An arginine on one strand of the target, a PilZ type IV pilus assembly protein from Oleidesulfovibrio, lies ringed by acidic side chains of a 79-residue minibinder. Every structure and change in binding described here comes from computational prediction, with none measured at the bench.

Target sequence: MDDRRRRLRVPARYAVHLEYGGSRNRALTLDLSLRGALCIAHPPLPVGAACRFLLTLAEGYELSVDAEVVRAESDETALRFTAMSPETYAHLRNMVELLAGDADGVEAEETVPFQ

Starting binder: MSEEERRKRMRTLLRYIIHQAKNEEEIYDIQGEYLRAIMEENGLEGDPELNEIIEQLAQKHAEYKAFRLKVERALKKYE

This is the structural model for those sequences.
């Protein structure tokens, strides 16, 4: 129960890049958690592929997360995050918590990370 | 609150608005690209309803791009 929130998947609508085999391709997230992401990528990446999940934040800071494809059906690619820096983890945690708080509708104006 | 602090908060807010608008801009561009690719794979390039959806996605892309550029111009007043 204590760490079930780390597995919380929130609907997350971001344009991202997946870097695989030296190529960087656009993708869309459908959901996001601290452990992974479900993306639409065309064509989907092969199961077992190691890739980098790249999400640009405000002011151009780029979250870079090492990931592995764990499912690929049709255009859906499910990623498990395998490694990230502590700085990246802090940003990702803040994003997921903010999105989860928006789903509850509580104190949205007080959840801005820069304030 | 000082004028400098007020200006900093304004810059922060405008940058967030720009970032969100850019995200939407990219989403609609990608959706249009993917729908067009799937239409080609299935021989549906001539389907009028799908082409109308393609056009609406392109319009949404253009609207968010214009909005982003407008906010970027406003941000320059505070930099």
């Amino acid at each position: 129960m204590d760490d079930r929130r780390r597995r919380l998947r929130v609907p997350a609508r971001y344009a991202v890049h997946l870097e695989y085999g030296g190529s960087r391709n656009r993708a869309l997230t459908l959901d996001l958690s601290l452990r992974g992401a479900l993306c639409i990528a065309h064509p989907p990446l092969p199961v077992g592929a190691a890739c980098r999940f790249l999400l640009t934040l405000a002011e151009g800071y780029e979250l870079s997360v090492d990931a592995e494809v764990v499912r690929a059906e049709s255009d859906e690619t499910a990623l498990r995050f395998t490694a990230m820096s502590p700085e990246t983890y802090a940003h990702l945690r803040n994003m997921v918590e903010l999105l989860a708080g928006d789903a509850d509708g509580v104190e949205a104006e007080e959840t801005v990370p820069f304030q | 609150m000082s004028e400098e602090e007020r200006r900093k908060r304004m810059r922060t807010l405008l940058r967030y608005i720009i970032h969100q608008a850019k995200n939407e801009e990219e989403i609609y561009d990608i959706q249009g690209e993917y729908l067009r690719a799937i239409m080609e794979e299935n021989g549906l390039e001539g389907d009028p309803e799908l082409n109308e959806i393609i056009e609406q996605l392109a319009q949404k892309h253009a609207e968010y791009k214009a909005f982003r550029l407008k906010v970027e111009r406003a941000l320059k007043k505070y930099e």

That arginine is the target's Arg26. The binder lays its first helix across it and the neighboring strands and loops. Each mutant is built on, and compared with, the best binder so far, called the working design.

## T12V

The binder's Thr12, in the first helix, has no steady contact with the target. What happens when valine replaces it?

T12V is predicted to be neutral and is not kept. Valine makes no steady contact either, so trading a hydroxyl for a methyl seems to matter little here.

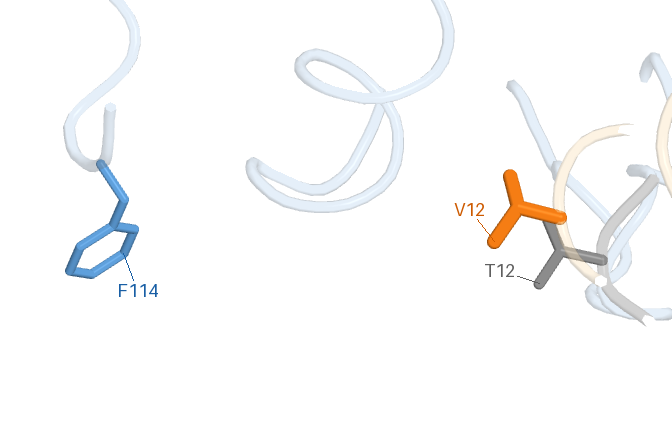
T12V near the target's Phe114, with the old side chain gray, the new one orange and target residues blue. Each close-up shows one of several predicted models, with close polar atoms joined by dashes; a bond that most other predictions lack is treated as absent in the text.

## N23G/D29N/I30M

The binder's Asn23 hydrogen-bonds to the backbone of the target's Arg13 and Ala15 and rests on Tyr14. Its Asp29 forms a salt bridge with the target's Arg26, and its Ile30 lies against Arg26 and Leu28. How does N23G/D29N/I30M fare?

Predicted affinity is lower, and no reliable binding mode emerges. Lost hydrogen bonds, lost charge or altered packing could each be responsible.

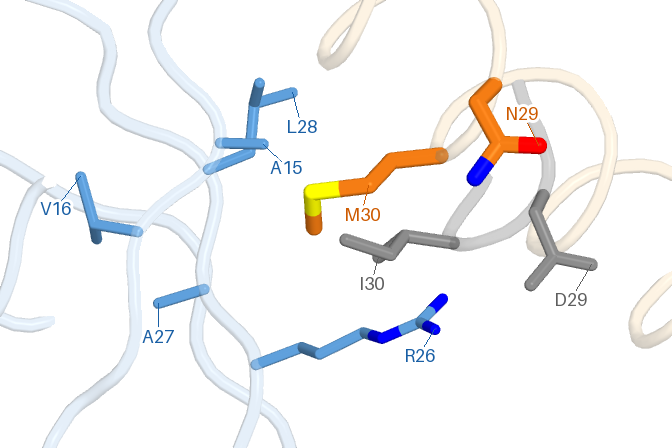
I30M and D29N with the target's Ala15, Arg26, Ala27 and Leu28.

## I27S/I30E

The binder's Ile27 sits against the target's Arg13 and Leu28, one helical turn from Ile30. What does I27S/I30E do?

This mutant is expected to be a weaker binder, and its placement is uncertain. Glutamate might in principle pair with the target's Arg26, but replacing both isoleucines probably removes too much nonpolar surface.

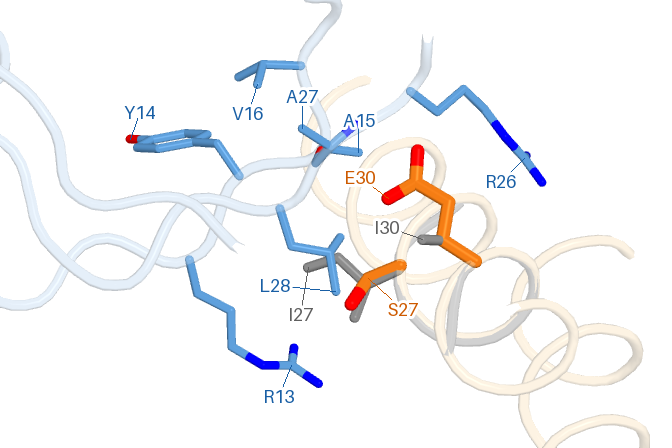
I30E and I27S, laid onto the earlier design's pose, with the target's Arg13, Arg26 and Leu28.

## E24Y/E41S

The binder's Glu24 pairs with the target's Arg13, while its Glu41 hydrogen-bonds to the target's His42. What follows from E24Y/E41S?

The pair is computed to be unfavorable, with no dependable pose. Both carboxylates are gone, and the mutant cannot show which matters more.

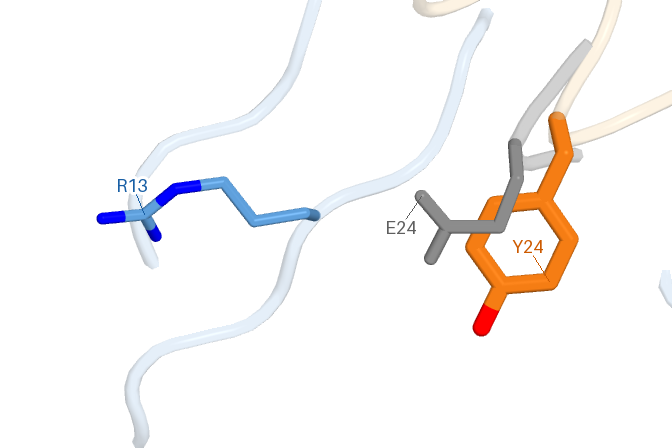
E24Y beside the target's Arg13.

## H19Y

The binder's His19 hydrogen-bonds to the backbone of the target's Thr56 and touches Leu57 and Ala58. How does tyrosine compare?

H19Y is predicted to be beneficial and joins the working design. Tyr19 keeps those interactions and also packs against the target's Tyr14 and Thr56. The larger ring plausibly fills this spot better while still offering a hydrogen bond.

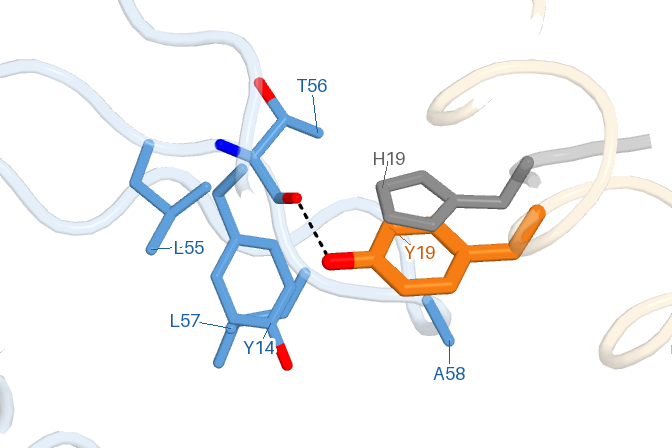
H19Y with the target's Tyr14, Thr56, Leu57 and Ala58.

## N23I

The binder's Asn23 meets the target's backbone at Arg13 and Ala15, beside Tyr14. What if it becomes isoleucine, similar in size but nonpolar?

Predicted binding is sharply reduced, and the binder has no well-defined position. An amide can both donate and accept hydrogen bonds along an exposed strand, whereas isoleucine would leave those backbone groups without partners.

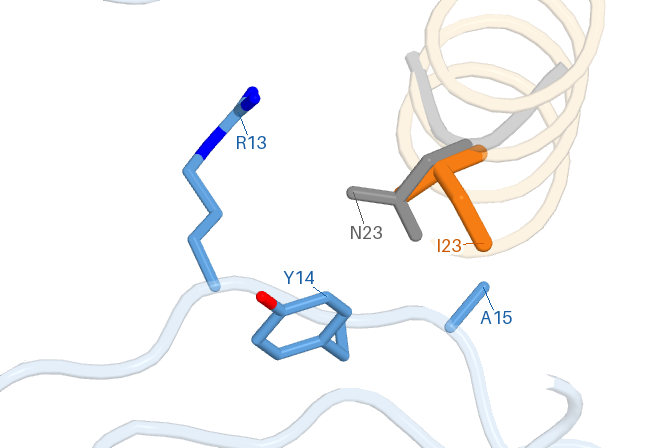
N23I, laid onto the earlier design's pose, with the target's Arg13, Tyr14 and Ala15.

## Y19R

The binder's Tyr19 lies against the target's Tyr14, Thr56, Leu57 and Ala58. What is the effect of arginine there?

Y19R is predicted to be deleterious and yields no trustworthy complex. Arginine can donate hydrogen bonds, but its flexible, charged chain is probably a poor substitute for a ring on this largely nonpolar patch.

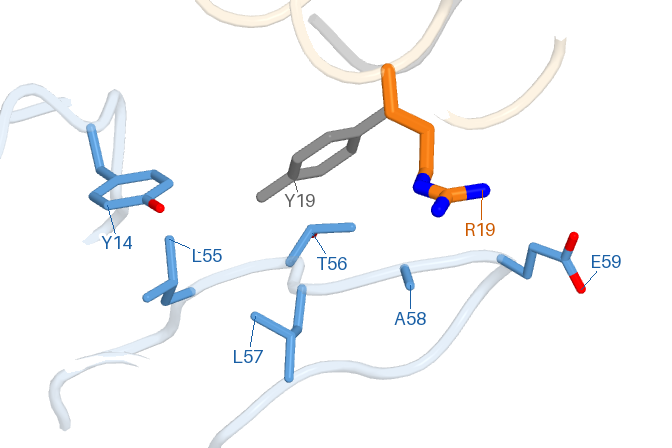
Y19R with the target's Tyr14 and the stretch from Leu55 to Glu59.

## Y19H/Y64F

Y19H returns histidine to the spot between the target's Tyr14 and Thr56. Y64F alters a residue in the binder's second helix with no steady target contact. How do they perform together?

Predicted affinity falls, and the pose is uncertain. This agrees with the earlier preference for tyrosine at position 19, though Y64F may contribute.

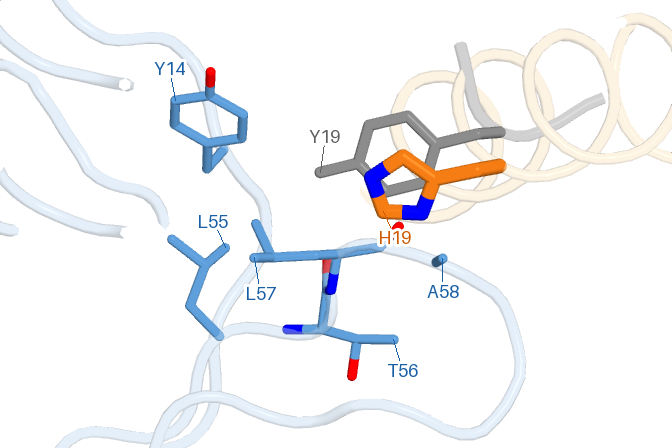
Y19H with the target's Tyr14, Thr56, Leu57 and Ala58.

## K70H

The binder's Lys70, in the second helix, does not steadily touch the target. What does histidine do in its place?

Predicted binding is essentially unchanged, so the working design stays as it is. His70 also lies away from the interface, which likely explains the indifference.

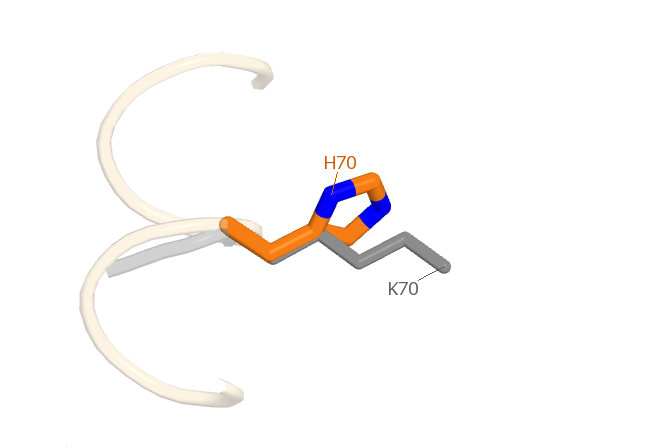
K70H, with the old binder laid onto the new pose and no target residue close enough to draw.

## N23Y/E33R/A37S

Besides Asn23 on the target's strand, this mutant alters the binder's Glu33, paired with the target's Arg26, and Ala37, which grazes the target's His42. What comes of N23Y/E33R/A37S?

It is expected to be a much weaker binder, without a credible pose. Tyrosine probably cannot reproduce the amide's backbone bonds, and Arg33 would face another positive charge. The individual effects cannot be separated.

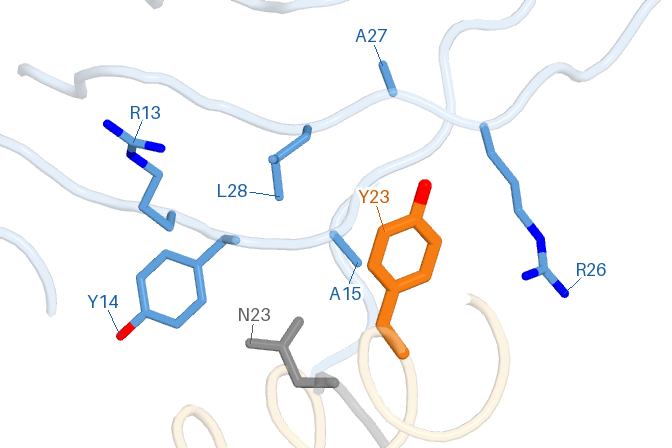
N23Y with the target's Arg13, Tyr14, Ala15 and Arg26.

## T12S/Y34F

The binder's Thr12 has no steady target contact, while its Tyr34 rests on the target's Ile40, Ala41 and His42. How does T12S/Y34F compare?

It is computed to be strongly favorable, and both mutations are carried forward. Phe34 keeps the same neighbors, the binder's Ile38 now meets the target's His42, and Ser12 makes no steady contact. Dropping the hydroxyl may let the ring settle better, but neither mutation is tested alone.

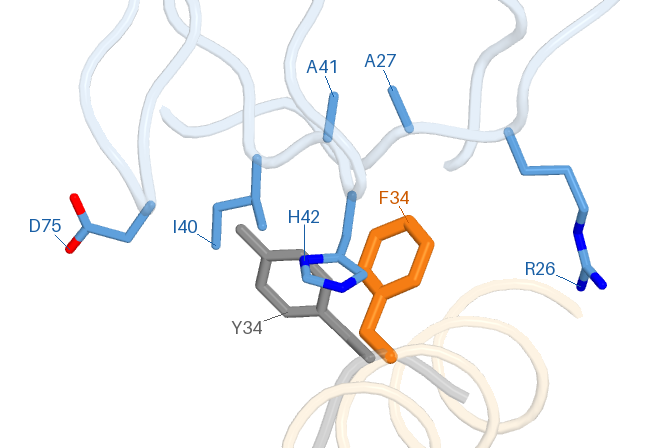
Y34F with the target's Arg26, Ile40, Ala41 and His42.

## F67L

The binder's Phe67 is a second-helix residue without steady target contact. What does leucine change?

F67L is predicted to be neutral and is set aside. Leu67 likewise stays off the target and presumably preserves enough hydrophobic character for the binder's fold.

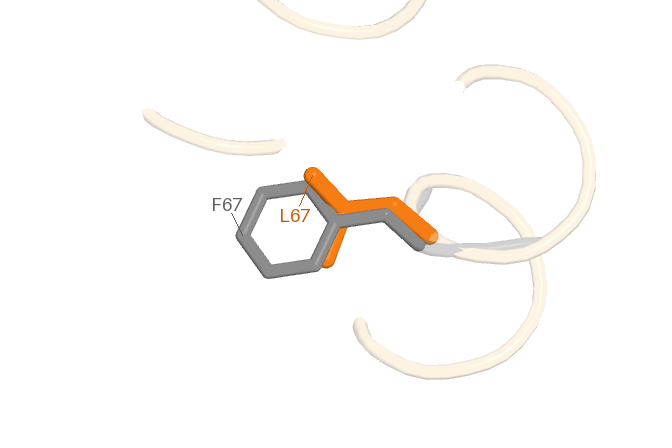
F67L, with no target residue close enough to draw.

## E41R

The binder's Glu41 hydrogen-bonds to the target's His42. What happens when its charge is reversed?

Predicted affinity is lower. Arg41 forms a salt bridge with the target's Asp75 but gives up the bond to His42. The new pairing apparently does not repay that loss.

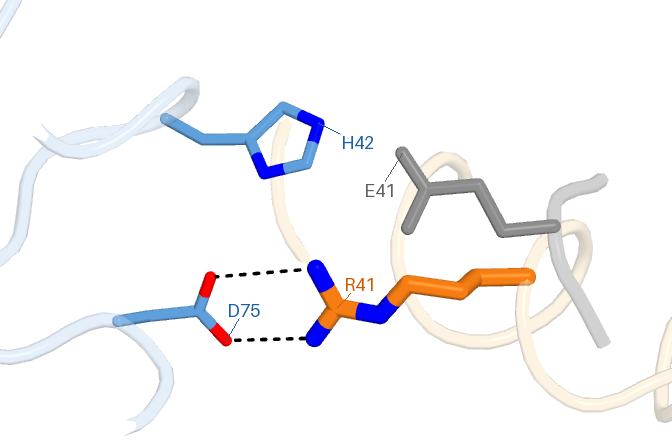
E41R with the target's His42 and Asp75.

## E26G/I27K/I30K

The binder's Glu26 pairs with the target's Arg26. Its Ile27 and Ile30 together cover the target's Arg13, Tyr14, Ala15, Arg26 and Leu28. What does E26G/I27K/I30K bring?

The combination is predicted to be strongly deleterious, and no reliable complex forms in the model. Lysines near the target's arginines should be repelled, while glycine removes a salt bridge and may loosen the helix. Any of these could contribute.

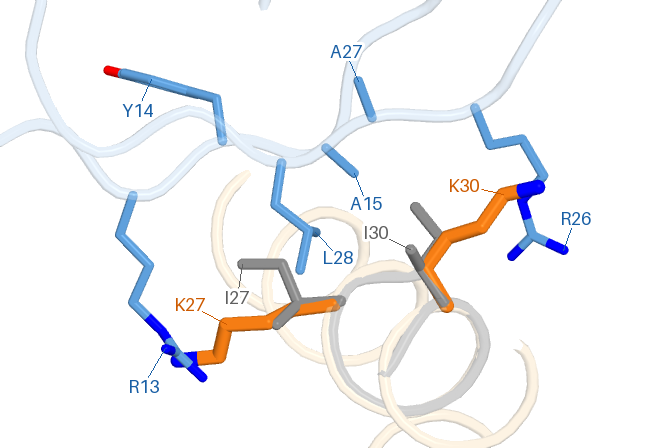
I30K and I27K, laid onto the earlier design's pose, with the target's Arg13, Ala15, Arg26 and Leu28.

## I30D

The binder's Ile30 touches the target's Ala15, Arg26 and Leu28. How does aspartate fare so near an arginine?

Predicted binding is greatly reduced, with no settled pose. Position 30 seems to need nonpolar packing, including against the arginine's hydrocarbon stem. Aspartate would bury a charge there and crowd the binder's neighboring acids.

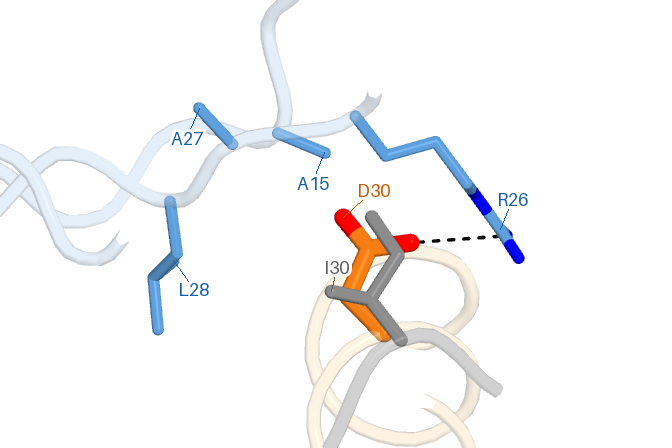
I30D with the target's Ala15, Arg26, Ala27 and Leu28.

## E41I

What if the binder's Glu41, the hydrogen-bond partner of the target's His42, becomes isoleucine?

E41I is computed to be unfavorable. Ile41 only brushes the histidine. Like arginine, it loses the hydrogen bond, suggesting that this interaction is what makes glutamate useful.

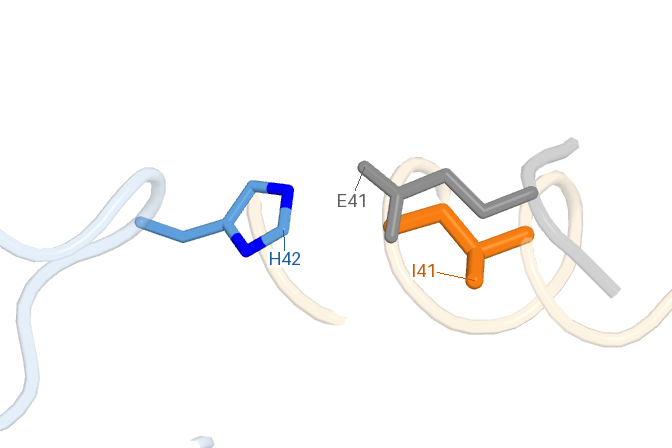
E41I beside the target's His42.

## L13K/E40R/H61K

The binder's Leu13 and Glu40, in the first helix, and His61, in the second, all lack steady target contacts. What is the result of L13K/E40R/H61K?

Predicted affinity is higher, and all three mutations enter the working design. None of the new side chains steadily touches the target, whose Leu28 now meets the binder's Gln31 instead of Ile27. The helix may shift subtly, but the contacts do not explain the gain.

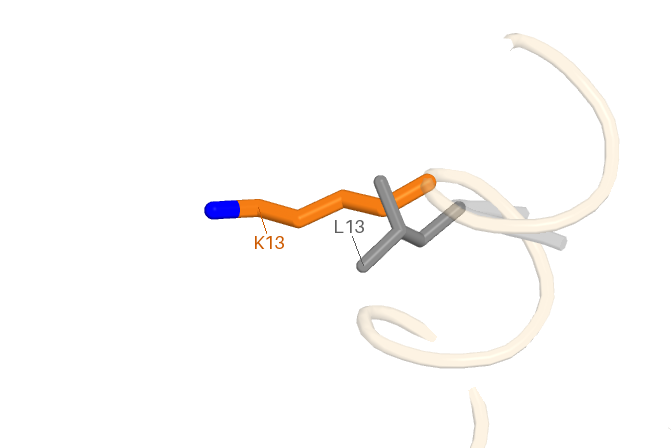
L13K, with no target residue close enough to draw.

## F34M

The binder's Phe34 lies on the target's Ile40, Ala41 and His42. How does methionine, also hydrophobic, compare?

F34M is expected to be a weaker binder. Met34 reaches the same residues, so the difference may lie in shape, with a flat, rigid ring fitting better than a flexible chain.

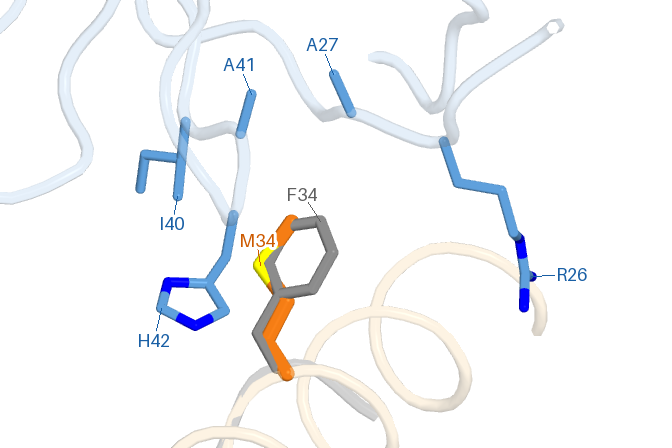
F34M with the target's Ile40, Ala41 and His42.

## N23D/F34Y

N23D places a carboxylate where the binder's Asn23 bonds to the target's backbone, and F34Y restores a hydroxyl to the ring on the target's Ile40, Ala41 and His42. What is their joint effect?

Predicted affinity is far lower, and the pose is unreliable. Aspartate cannot donate a hydrogen bond as asparagine does, and F34Y undoes part of an earlier gainful pair. Both may play a part.

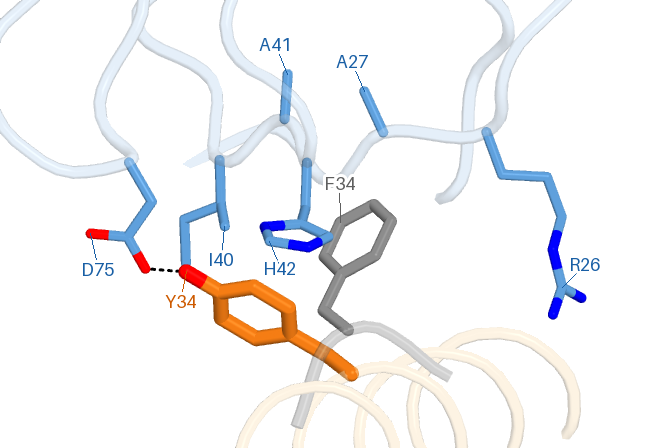
F34Y with the target's Arg26, Ile40, Ala41 and His42.

## What the target favors

The best design overall carries T12S/L13K/H19Y/Y34F/E40R/H61K. It has a confidently modelled interface and is predicted to bind far better than the starting binder.

Final binder: MSEEERRKRMRSKLRYIIYQAKNEEEIYDIQGEFLRAIMRENGLEGDPELNEIIEQLAQKKAEYKAFRLKVERALKKYE

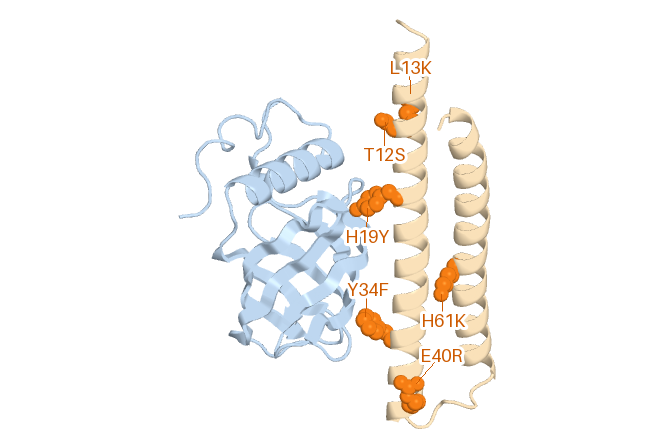
The final complex, with the target pale blue, the binder pale orange and side chains that differ from the start as orange spheres.

The predictions favor one helix with an aromatic residue toward each end of its binding face. Tyrosine suits binder position 19, where it packs between the target's Tyr14 and Thr56 to Ala58 and bonds to the backbone. Phenylalanine suits position 34, against the target's Ile40, Ala41 and His42. Between them, the binder's Asn23 pairs with the backbone of the target's Arg13 and Ala15, and every mutant replacing it is predicted to bind less well.

Nonpolar side chains are favored at binder positions 27 and 30, over the target's Ala15, and Glu41 is preferred opposite the target's His42. The binder's Glu24 faces the target's Arg13, and its Glu26, Asp29 and Glu33 surround the target's Arg26, though these acids are only tested alongside other mutations.

The changes to avoid, by these predictions, are charge at binder positions 27 and 30, loss of the amide at 23, flexible chains in place of the rings at 19 and 34, and loss of the hydrogen bond at 41.